# Substitutions in a nanobody designed against an MCM C-terminal domain-containing protein

The target was a minichromosome maintenance protein MCM C-terminal domain-containing protein from Thermoprotei.

Target sequence: MEEAVELARSELENFLATRVSRRYRLVLKLLAQGVREWGRLKRALEDAEGRELSDRVLHEILHQLRNHSIVDEENNFTDPVVRRAALRL

Starting nanobody, numbered sequentially along the chain: EVQLAESGGGLVEPGGSLRLSCAASGRTSSIIIMGWGRQAPGKQRELVATILIDGTTDYVDSVKGRFTISRDNAKNTVYLQMNSLKPEDTAVYYCNAKVLRYNGPDESSWGQGTQVTVSS

Backbone model:
């Protein structure tokens, strides 16, 4: 179990390394904590950055996470091992 | 940017109960984990209970079954119900918040502490 979670965490880090925006990491951490609703996600990012963000910013991040099958259309992780790995980010 | 204010400490006899509260203020939407730590005289501070936004809890073995952490996300407040208190629970109890940051690692924020004394 622990080895699988660490492998999944390494794969998440590889995914993040190909992303320009630091926001991908923040969104993954929030989703792992159960923050899945649009308004809460957006406000959490804005609080973390100290400024307002456009809807396009969050839309693109969620779109990419879905395209890579990291989360589903309801923003749940498709794999519970990956969720546990995201808690370690 | 996150401020934590604890309350509810006091003097109690062994076997008694206390309820601690901690209110968070400031940029609270970026808080991902809240919890309680304690520091007994001459010892290092230790986390004793944590709670995630989704309500998932974790406890150190020495308090399992006796302490219950809960949170009210709407009020950004966390509580620690402490039952069956023992003299070894005597410590300053600190509220803790883990806060997301855009630039840098997560920030660990601590309150000022509230004294809990368990004595005959």
């Amino acid at each position: 179990m622990e080895e699988a979670v660490e492998l999944a965490r390494s794969e998440l880090e590889n995914f993040l390394a190909t992303r320009v925006s630091r926001r991908y990491r923040l969104v993954l951490k929030l989703l792992a904590q159960g923050v899945r609703e649009w308004g809460r996600l957006k406000r959490a990012l804005e609080d973390a950055e100290g400024r307002e963000l456009s809807d396009r910013v969050l839309h693109e991040i969620l779109h990419q996470l879905r395209n890579h099958s990291i989360v589903d259309e309801e923003n749940n992780f498709t794999d519970p091992v990956v969720r546990r790995a995201a808690l370690r980010l | 940017e996150v401020q934590l204010a604890e309350s509810g400490g006091g003097l109690v006899e062994p076997g008694g109960s206390l309820r601690l509260s901690c209110a968070a203020s400031g940029r609270t939407s970026s808080i991902i984990i809240m919890g309680w730590g304690r520091q007994a005289p001459g010892k290092q501070r230790e986390l004793v209970a944590t709670i995630l936004i989704d309500g998932t809890t974790d406890y150190v073995d020495s308090v399992k079954g006796r302490f219950t952490i809960s949170r009210d996300n709407a009020k950004n407040t966390v509580y620690l119900q402490m039952n069956s208190l023992k003299p070894e629970d005597t410590a300053v109890y600190y509220c803790n918040a883990k806060v997301l940051r855009y630039n840098g690692p997560d920030e660990s924020s601590w309150g000022q502490g509230t004294q809990v004394t368990v004595s005959s």

All structures and binding effects were predicted computationally rather than measured.

## 1. S29G and N103T

The binder's Ser29 (CDR1) lay against target Arg43 and Asp47 and hydrogen-bonded to the latter, while Asn103 (CDR3) hydrogen-bonded to target Arg22. With S29G and N103T, the predicted hold on the target was much weaker. No reliable binding pose emerged. Glycine's missing side chain may have cost packing, but the two effects were not separable.

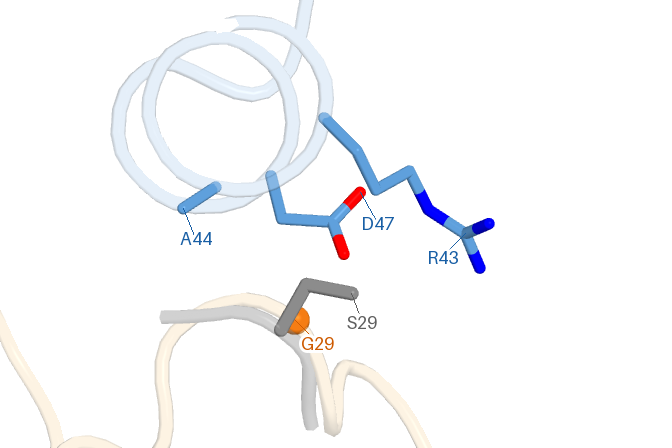
S29G near target Arg43, Ala44 and Asp47, with the old side chain gray, the new one orange and target residues blue. In every panel, a dashed line is a polar contact in that particular model; a bond that most other predictions lack is treated as absent in the text.

## 2. T28D

The binder's Thr28 (CDR1) only grazed target Asp47. T28D fell far below the parent sequence in the predictions. The complex could not be modelled with confidence, possibly because the new carboxylate was repelled by that of Asp47.

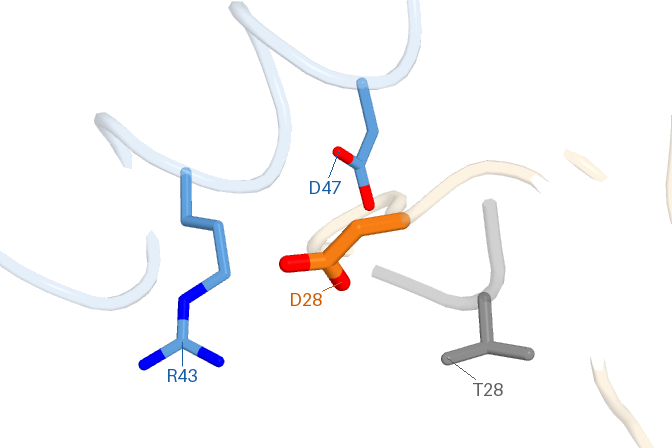
T28D, overlaid on the parent's pose, near target Arg43 and Asp47.

## 3. N103Y

N103Y replaced the binder asparagine that hydrogen-bonded to target Arg22. Predicted affinity was essentially unchanged, and the parent sequence was kept. Tyr103 made no persistent target contact, suggesting that the hydrogen bond contributed little.

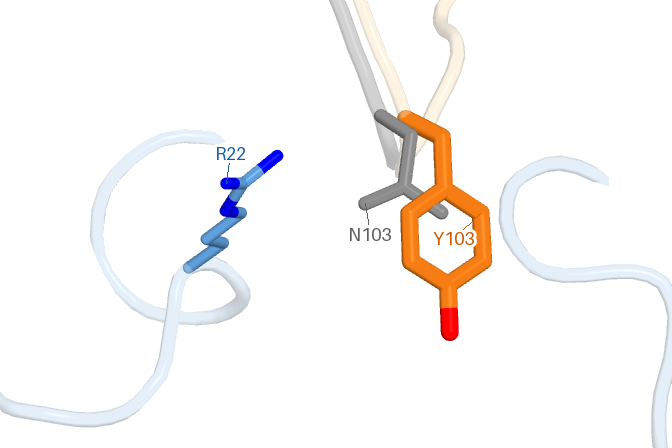
N103Y near target Arg22.

## 4. S30G and G104P

The binder's Ser30 (CDR1) rested on target Asp47 and Ala48, whereas Gly104 (CDR3) had no consistent contact. The S30G/G104P variant was predicted to grip the target far more weakly. Its placement was uncertain. Glycine loosens a backbone and proline restricts it, so either could have disturbed its loop.

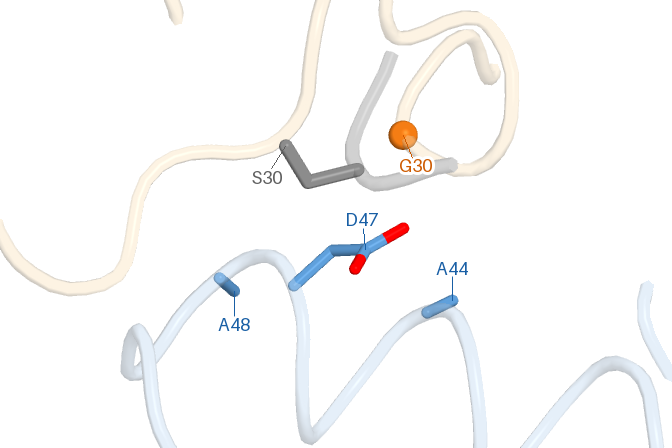
S30G near target Ala44, Asp47 and Ala48.

## 5. S29D and D106T

S29D altered the binder serine bonded to target Asp47, and D106T the CDR3 aspartate paired with target Lys29. The variant greatly underperformed the parent sequence in the model. No dependable pose was found. Repulsion from Asp47 and loss of the salt bridge were both plausible causes.

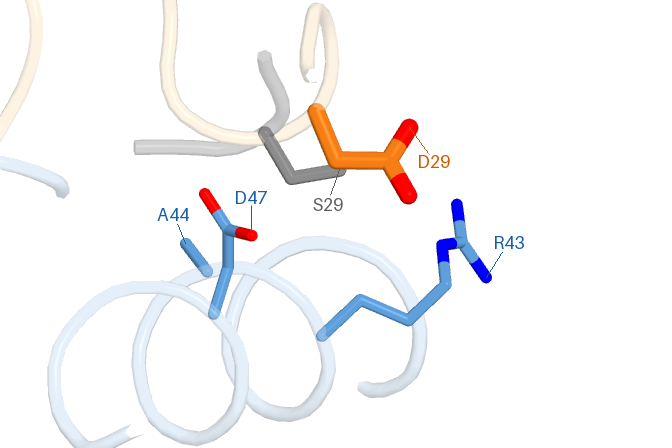
S29D near target Arg43, Ala44 and Asp47.

## 6. I33K and Y102W

The binder's Ile33 (CDR1) brushed target Gln33. Tyr102 (CDR3) contacted target Arg22, Arg23, Leu26 and Glu49 and shared a backbone hydrogen bond with Ala48. Together, I33K and Y102W sharply lowered predicted affinity. The binding mode was unresolved. Lysine may have suited this basic surface poorly, or tryptophan may have been too bulky.

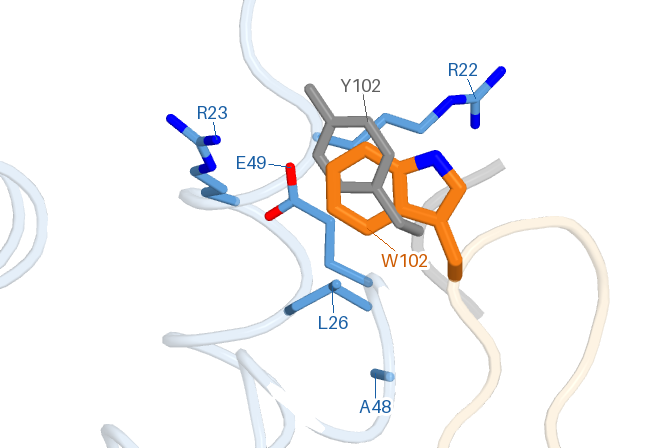
Y102W near target Arg22, Arg23, Leu26, Ala48 and Glu49.

## 7. I53F

The binder's Ile53 (CDR2) packed against Val35 in a target loop. In the I53F variant, the modelled hold was stronger. Phe53 reached target Gln33, Gly34 and Arg40 as well as Val35. The broad ring probably covered this loop better, and aromatic faces pair well with arginine. This variant became the parent sequence.

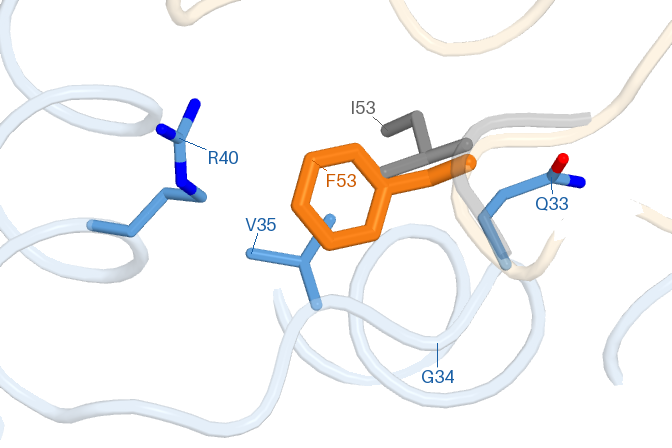
I53F near target Gln33, Gly34, Val35 and Arg40.

## 8. R27S and F53Y

The binder's Arg27 (CDR1) lay against target Asp47, and Phe53 covered target Gln33, Gly34, Val35 and Arg40. R27S with F53Y ranked below the parent sequence in the predictions. Ser27 still touched Asp47, while Tyr53 kept the loop contacts and hydrogen-bonded to Arg40. That bond may not have repaid the hydroxyl's desolvation, or the positive charge near Asp47 may have been missed.

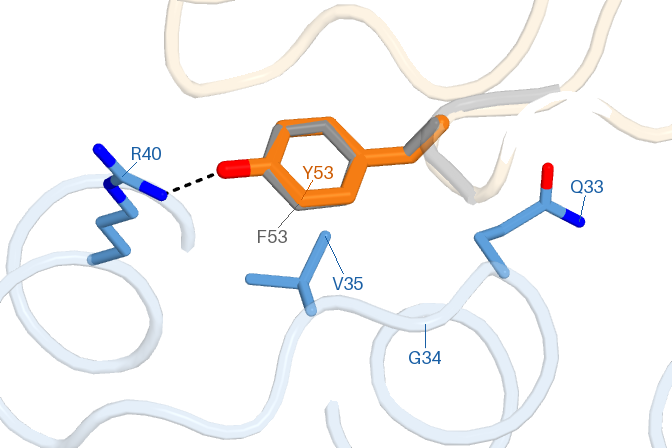
F53Y near target Gln33, Gly34, Val35 and Arg40.

## 9. R101T

The binder's Arg101 (CDR3) made only marginal contact with target Leu26 and Ala48. R101T lowered computed affinity substantially. Thr101 still grazed Leu26. Binder Ser30 lost target Asp47 and Ala48, and Phe53 its packing on Gln33, although Arg27 and Ile33 gained contacts. The local contacts did not explain so large a loss; Arg101 may have supported the loop arrangement.

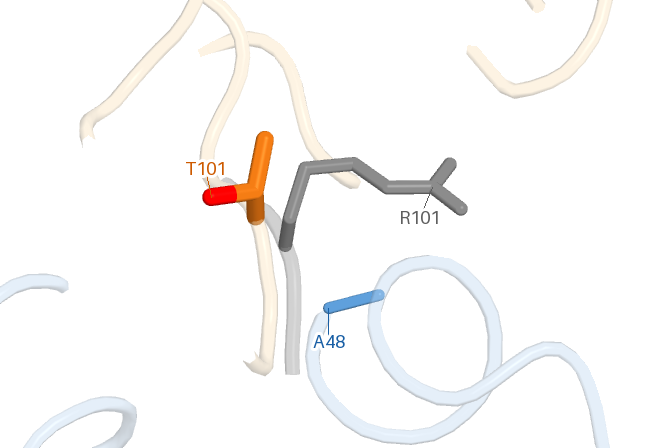
R101T near target Ala48.

## 10. I32L and L52T

The binder's Ile32 (CDR1) and Leu52 (CDR2) both leaned on target Gln33. With I32L and L52T, the predicted hold was firmer. Leu32 extended to target Lys29 and Leu30, Thr52 stayed on Gln33, and binder Thr56 gained a hydrogen bond to target Arg83. Some contacts of binder Asp54 and Tyr102 were lost. Leucine's shape may have fitted the helix better, and the smaller threonine may have let CDR2 settle. Both substitutions were carried forward.

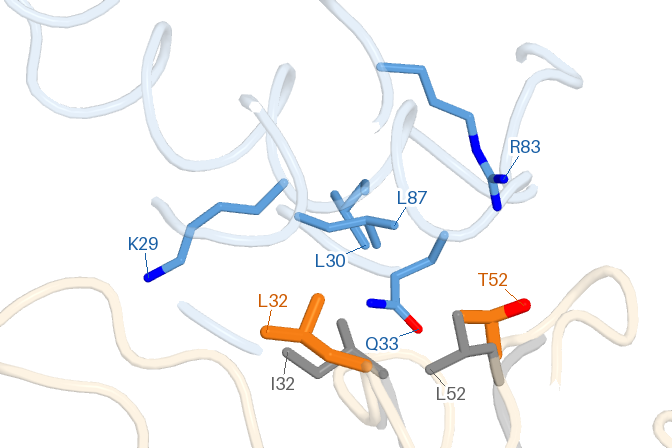
I32L and L52T near target Lys29, Leu30, Gln33, Arg83 and Leu87.

## 11. R27Y and L100I

The binder's Arg27 touched target Asp47 and hydrogen-bonded to its backbone, while Leu100 (CDR3) sat against target Leu26, Lys29, Leu30 and Ala48. The R27Y/L100I variant was predicted to trail the parent sequence by a wide margin. Tyr27 kept the packing without the hydrogen bond, and Ile100 retained only Leu30 and Ala48. Branching closer to the backbone may have left this hydrophobic patch underfilled, although R27Y could also have contributed.

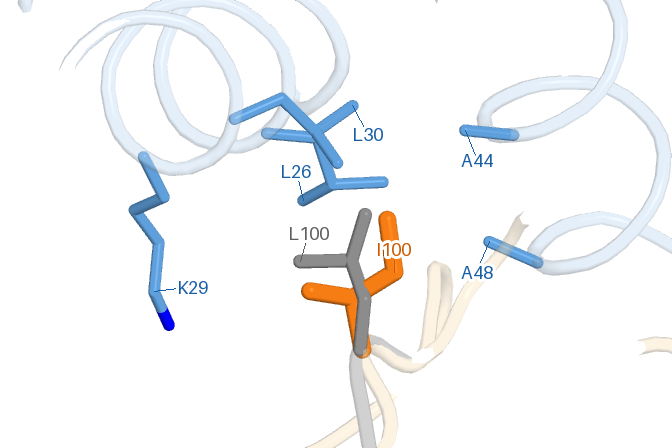
L100I near target Leu26, Lys29, Leu30, Ala44 and Ala48.

## 12. T52L and F53I

These substitutions restored two starting residues. The binder's Thr52 contacted target Gln33, while Phe53 bonded to the Gln33 backbone and spanned Gln33, Gly34, Val35 and Arg40. Predicted affinity dropped steeply. Leu52 hardly met Gln33, and Ile53 lost Gly34 and Arg40. Binder Leu32 also lost target Lys29 and Leu30, suggesting that its fit depended on the neighboring CDR2 residues.

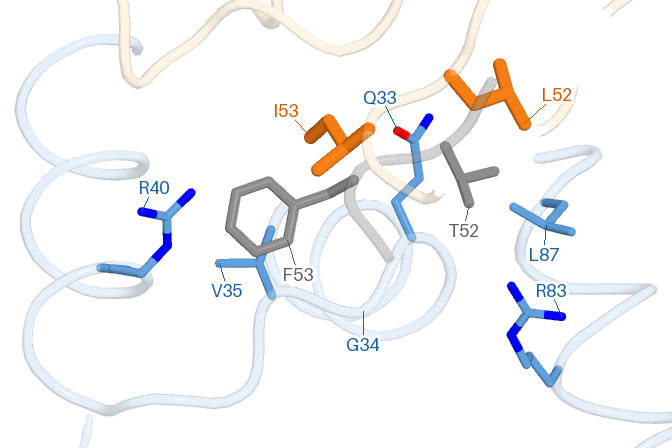
F53I and T52L near target Gln33, Gly34, Val35, Arg40, Arg83 and Leu87.

## 13. F53Y and L100K

F53Y altered the binder ring on the target's Val35 loop, and L100K the leucine lodged against target Leu26, Lys29, Leu30 and Ala48. The computed hold was far weaker. No trustworthy pose was obtained. Since Tyr53 had allowed one in trial 8, the likelier cause was a positive charge placed in a hydrophobic patch beside Lys29.

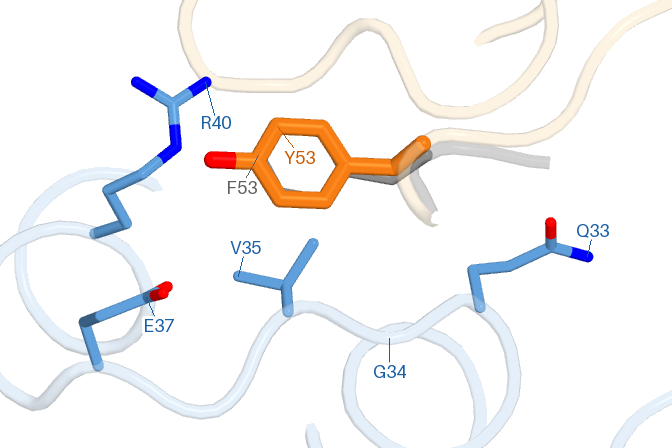
F53Y near target Gln33, Gly34, Val35, Glu37 and Arg40.

## 14. S29Y and T56W

The binder's Ser29 touched target Arg43 and Asp47, with a backbone hydrogen bond to Asp47, while Thr56 (CDR2) hydrogen-bonded to target Arg83. S29Y with T56W outperformed the parent sequence in the model. Tyr29 packed against target Arg40, Arg43 and Asp47, and Trp56 against Arg83, Arg84 and Leu87. Broader contact with arginine-rich helices apparently outweighed the lost hydrogen bonds, though neither substitution was isolated. Both entered the parent sequence.

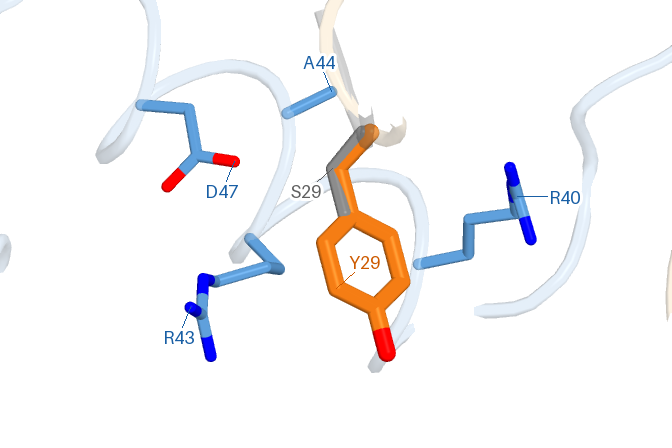
S29Y near target Arg40, Arg43, Ala44 and Asp47.

## 15. I33T and W56T

The binder's Ile33 hydrogen-bonded through its backbone to target Gln33, and Trp56 covered target Arg83, Arg84 and Leu87. I33T with W56T left predicted affinity about the same, and the parent sequence was retained. Thr33 added a second hydrogen bond to Gln33, and Thr56 again bonded to Arg83, while binder Leu32 lost target Lys29 and Leu30. Either the tryptophan contributed little or the new polar contacts compensated.

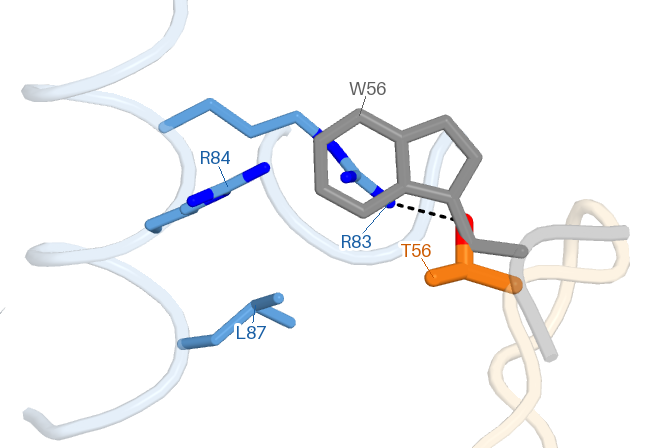
W56T near target Arg83, Arg84 and Leu87.

## 16. T28S and Y102R

The binder's Thr28 skimmed target Arg40, and Tyr102 lay against target Arg22, Leu26 and Glu49. The T28S/Y102R variant had a much weaker predicted hold. Ser28 made no lasting contact, Arg102 kept only Glu49, and binder Arg27 and Ile33 lost hydrogen bonds. Arginine probably fitted poorly beside Arg22 and Leu26, but an effect of T28S was not excluded.

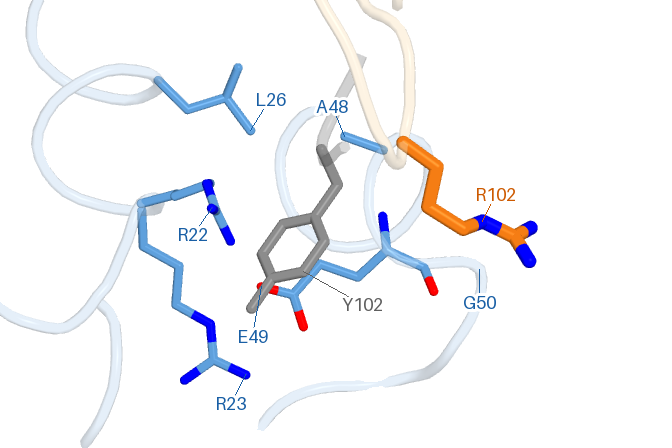
Y102R near target Arg22, Arg23, Leu26, Ala48, Glu49 and Gly50.

## 17. Y29S and T52L

The binder's Tyr29 spanned target Arg40, Arg43 and Asp47, and Thr52 rested on target Gln33. Reverting both gave a variant that ranked far behind the parent sequence in the predictions. Ser29 regained hydrogen bonds to Asp47 but lost Arg40, and Leu52 only brushed Gln33 and Leu87. Binder Ile33 and Phe53 lost their backbone bonds to Gln33. As in trial 12, leucine may have displaced CDR2, here alongside the loss of the tyrosine's packing.

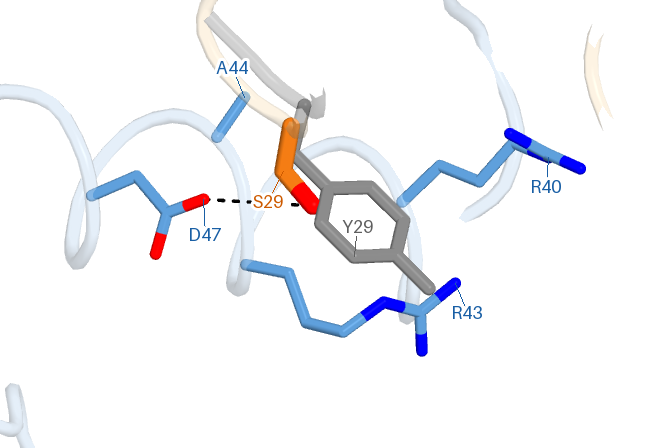
Y29S near target Arg40, Arg43, Ala44 and Asp47.

## 18. W56Q and L100E

The binder's Trp56 lay on target Arg83, Arg84 and Leu87, and Leu100 on target Leu26, Lys29, Leu30 and Ala48. W56Q with L100E greatly reduced modelled affinity. Gln56 made only faint contacts. Glu100 formed a salt bridge with Lys29 and kept Leu26 but lost Leu30 and Ala48. The ion pair probably could not replace hydrophobic packing, although W56Q may have shared responsibility.

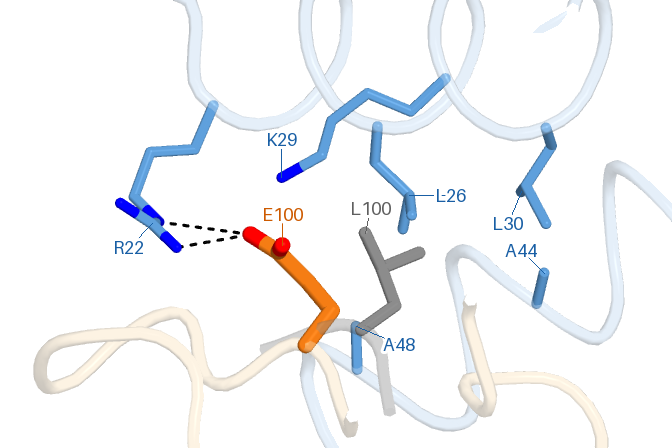
L100E near target Arg22, Leu26, Lys29, Leu30, Ala44 and Ala48.

## Best design and target preferences

The best design came from trial 14 and carried S29Y, I32L, L52T, I53F and T56W. Its interface was confidently modelled, and it was predicted to bind far better than the starting nanobody.

Final sequence: EVQLAESGGGLVEPGGSLRLSCAASGRTYSILIMGWGRQAPGKQRELVATITFDGWTDYVDSVKGRFTISRDNAKNTVYLQMNSLKPEDTAVYYCNAKVLRYNGPDESSWGQGTQVTVSS

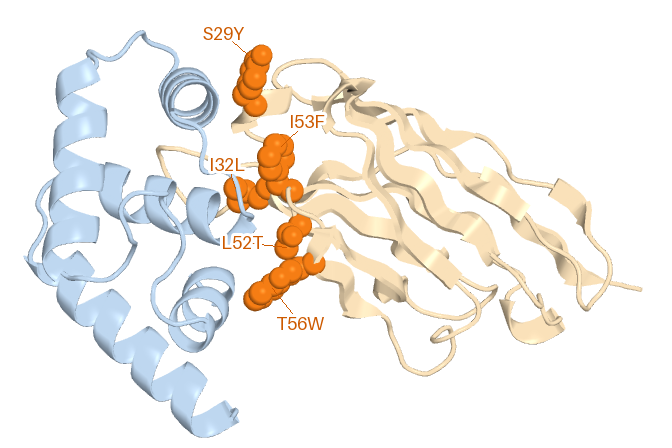
The final complex, with the target pale blue, the binder pale orange and side chains that differ from the start as orange spheres.

The predictions favored broad packing in place of small polar contacts. The clearest case was phenylalanine at binder position 53, against target Val35 and Arg40. Favored in pairs were leucine at 32 with a small threonine at 52, around target Gln33, and aromatic residues at 29 and 56, over the target's arginines. Tryptophan at 56 was replaceable by threonine when I33T accompanied it.

The best design also retained hydrophobic Leu100 against target Leu26 and Leu30, and aromatic Tyr102 against target Arg22, Leu26 and Glu49. The backbones of binder Ile33, Phe53 and Asp54 hydrogen-bonded to target Gln33. Binder Asp54 formed salt bridges with target Arg36 and Arg83, and Asp106 with target Lys29. Position 103 tolerated tyrosine.

The predictions disfavored aspartate at binder position 28, near target Asp47, and threonine in place of Arg101, despite that arginine's slight contact. On evidence from paired substitutions only, they also argued against glycine or aspartate at 29, a return to leucine at 52, charge or isoleucine at 100, and replacement of Arg27 or Tyr102.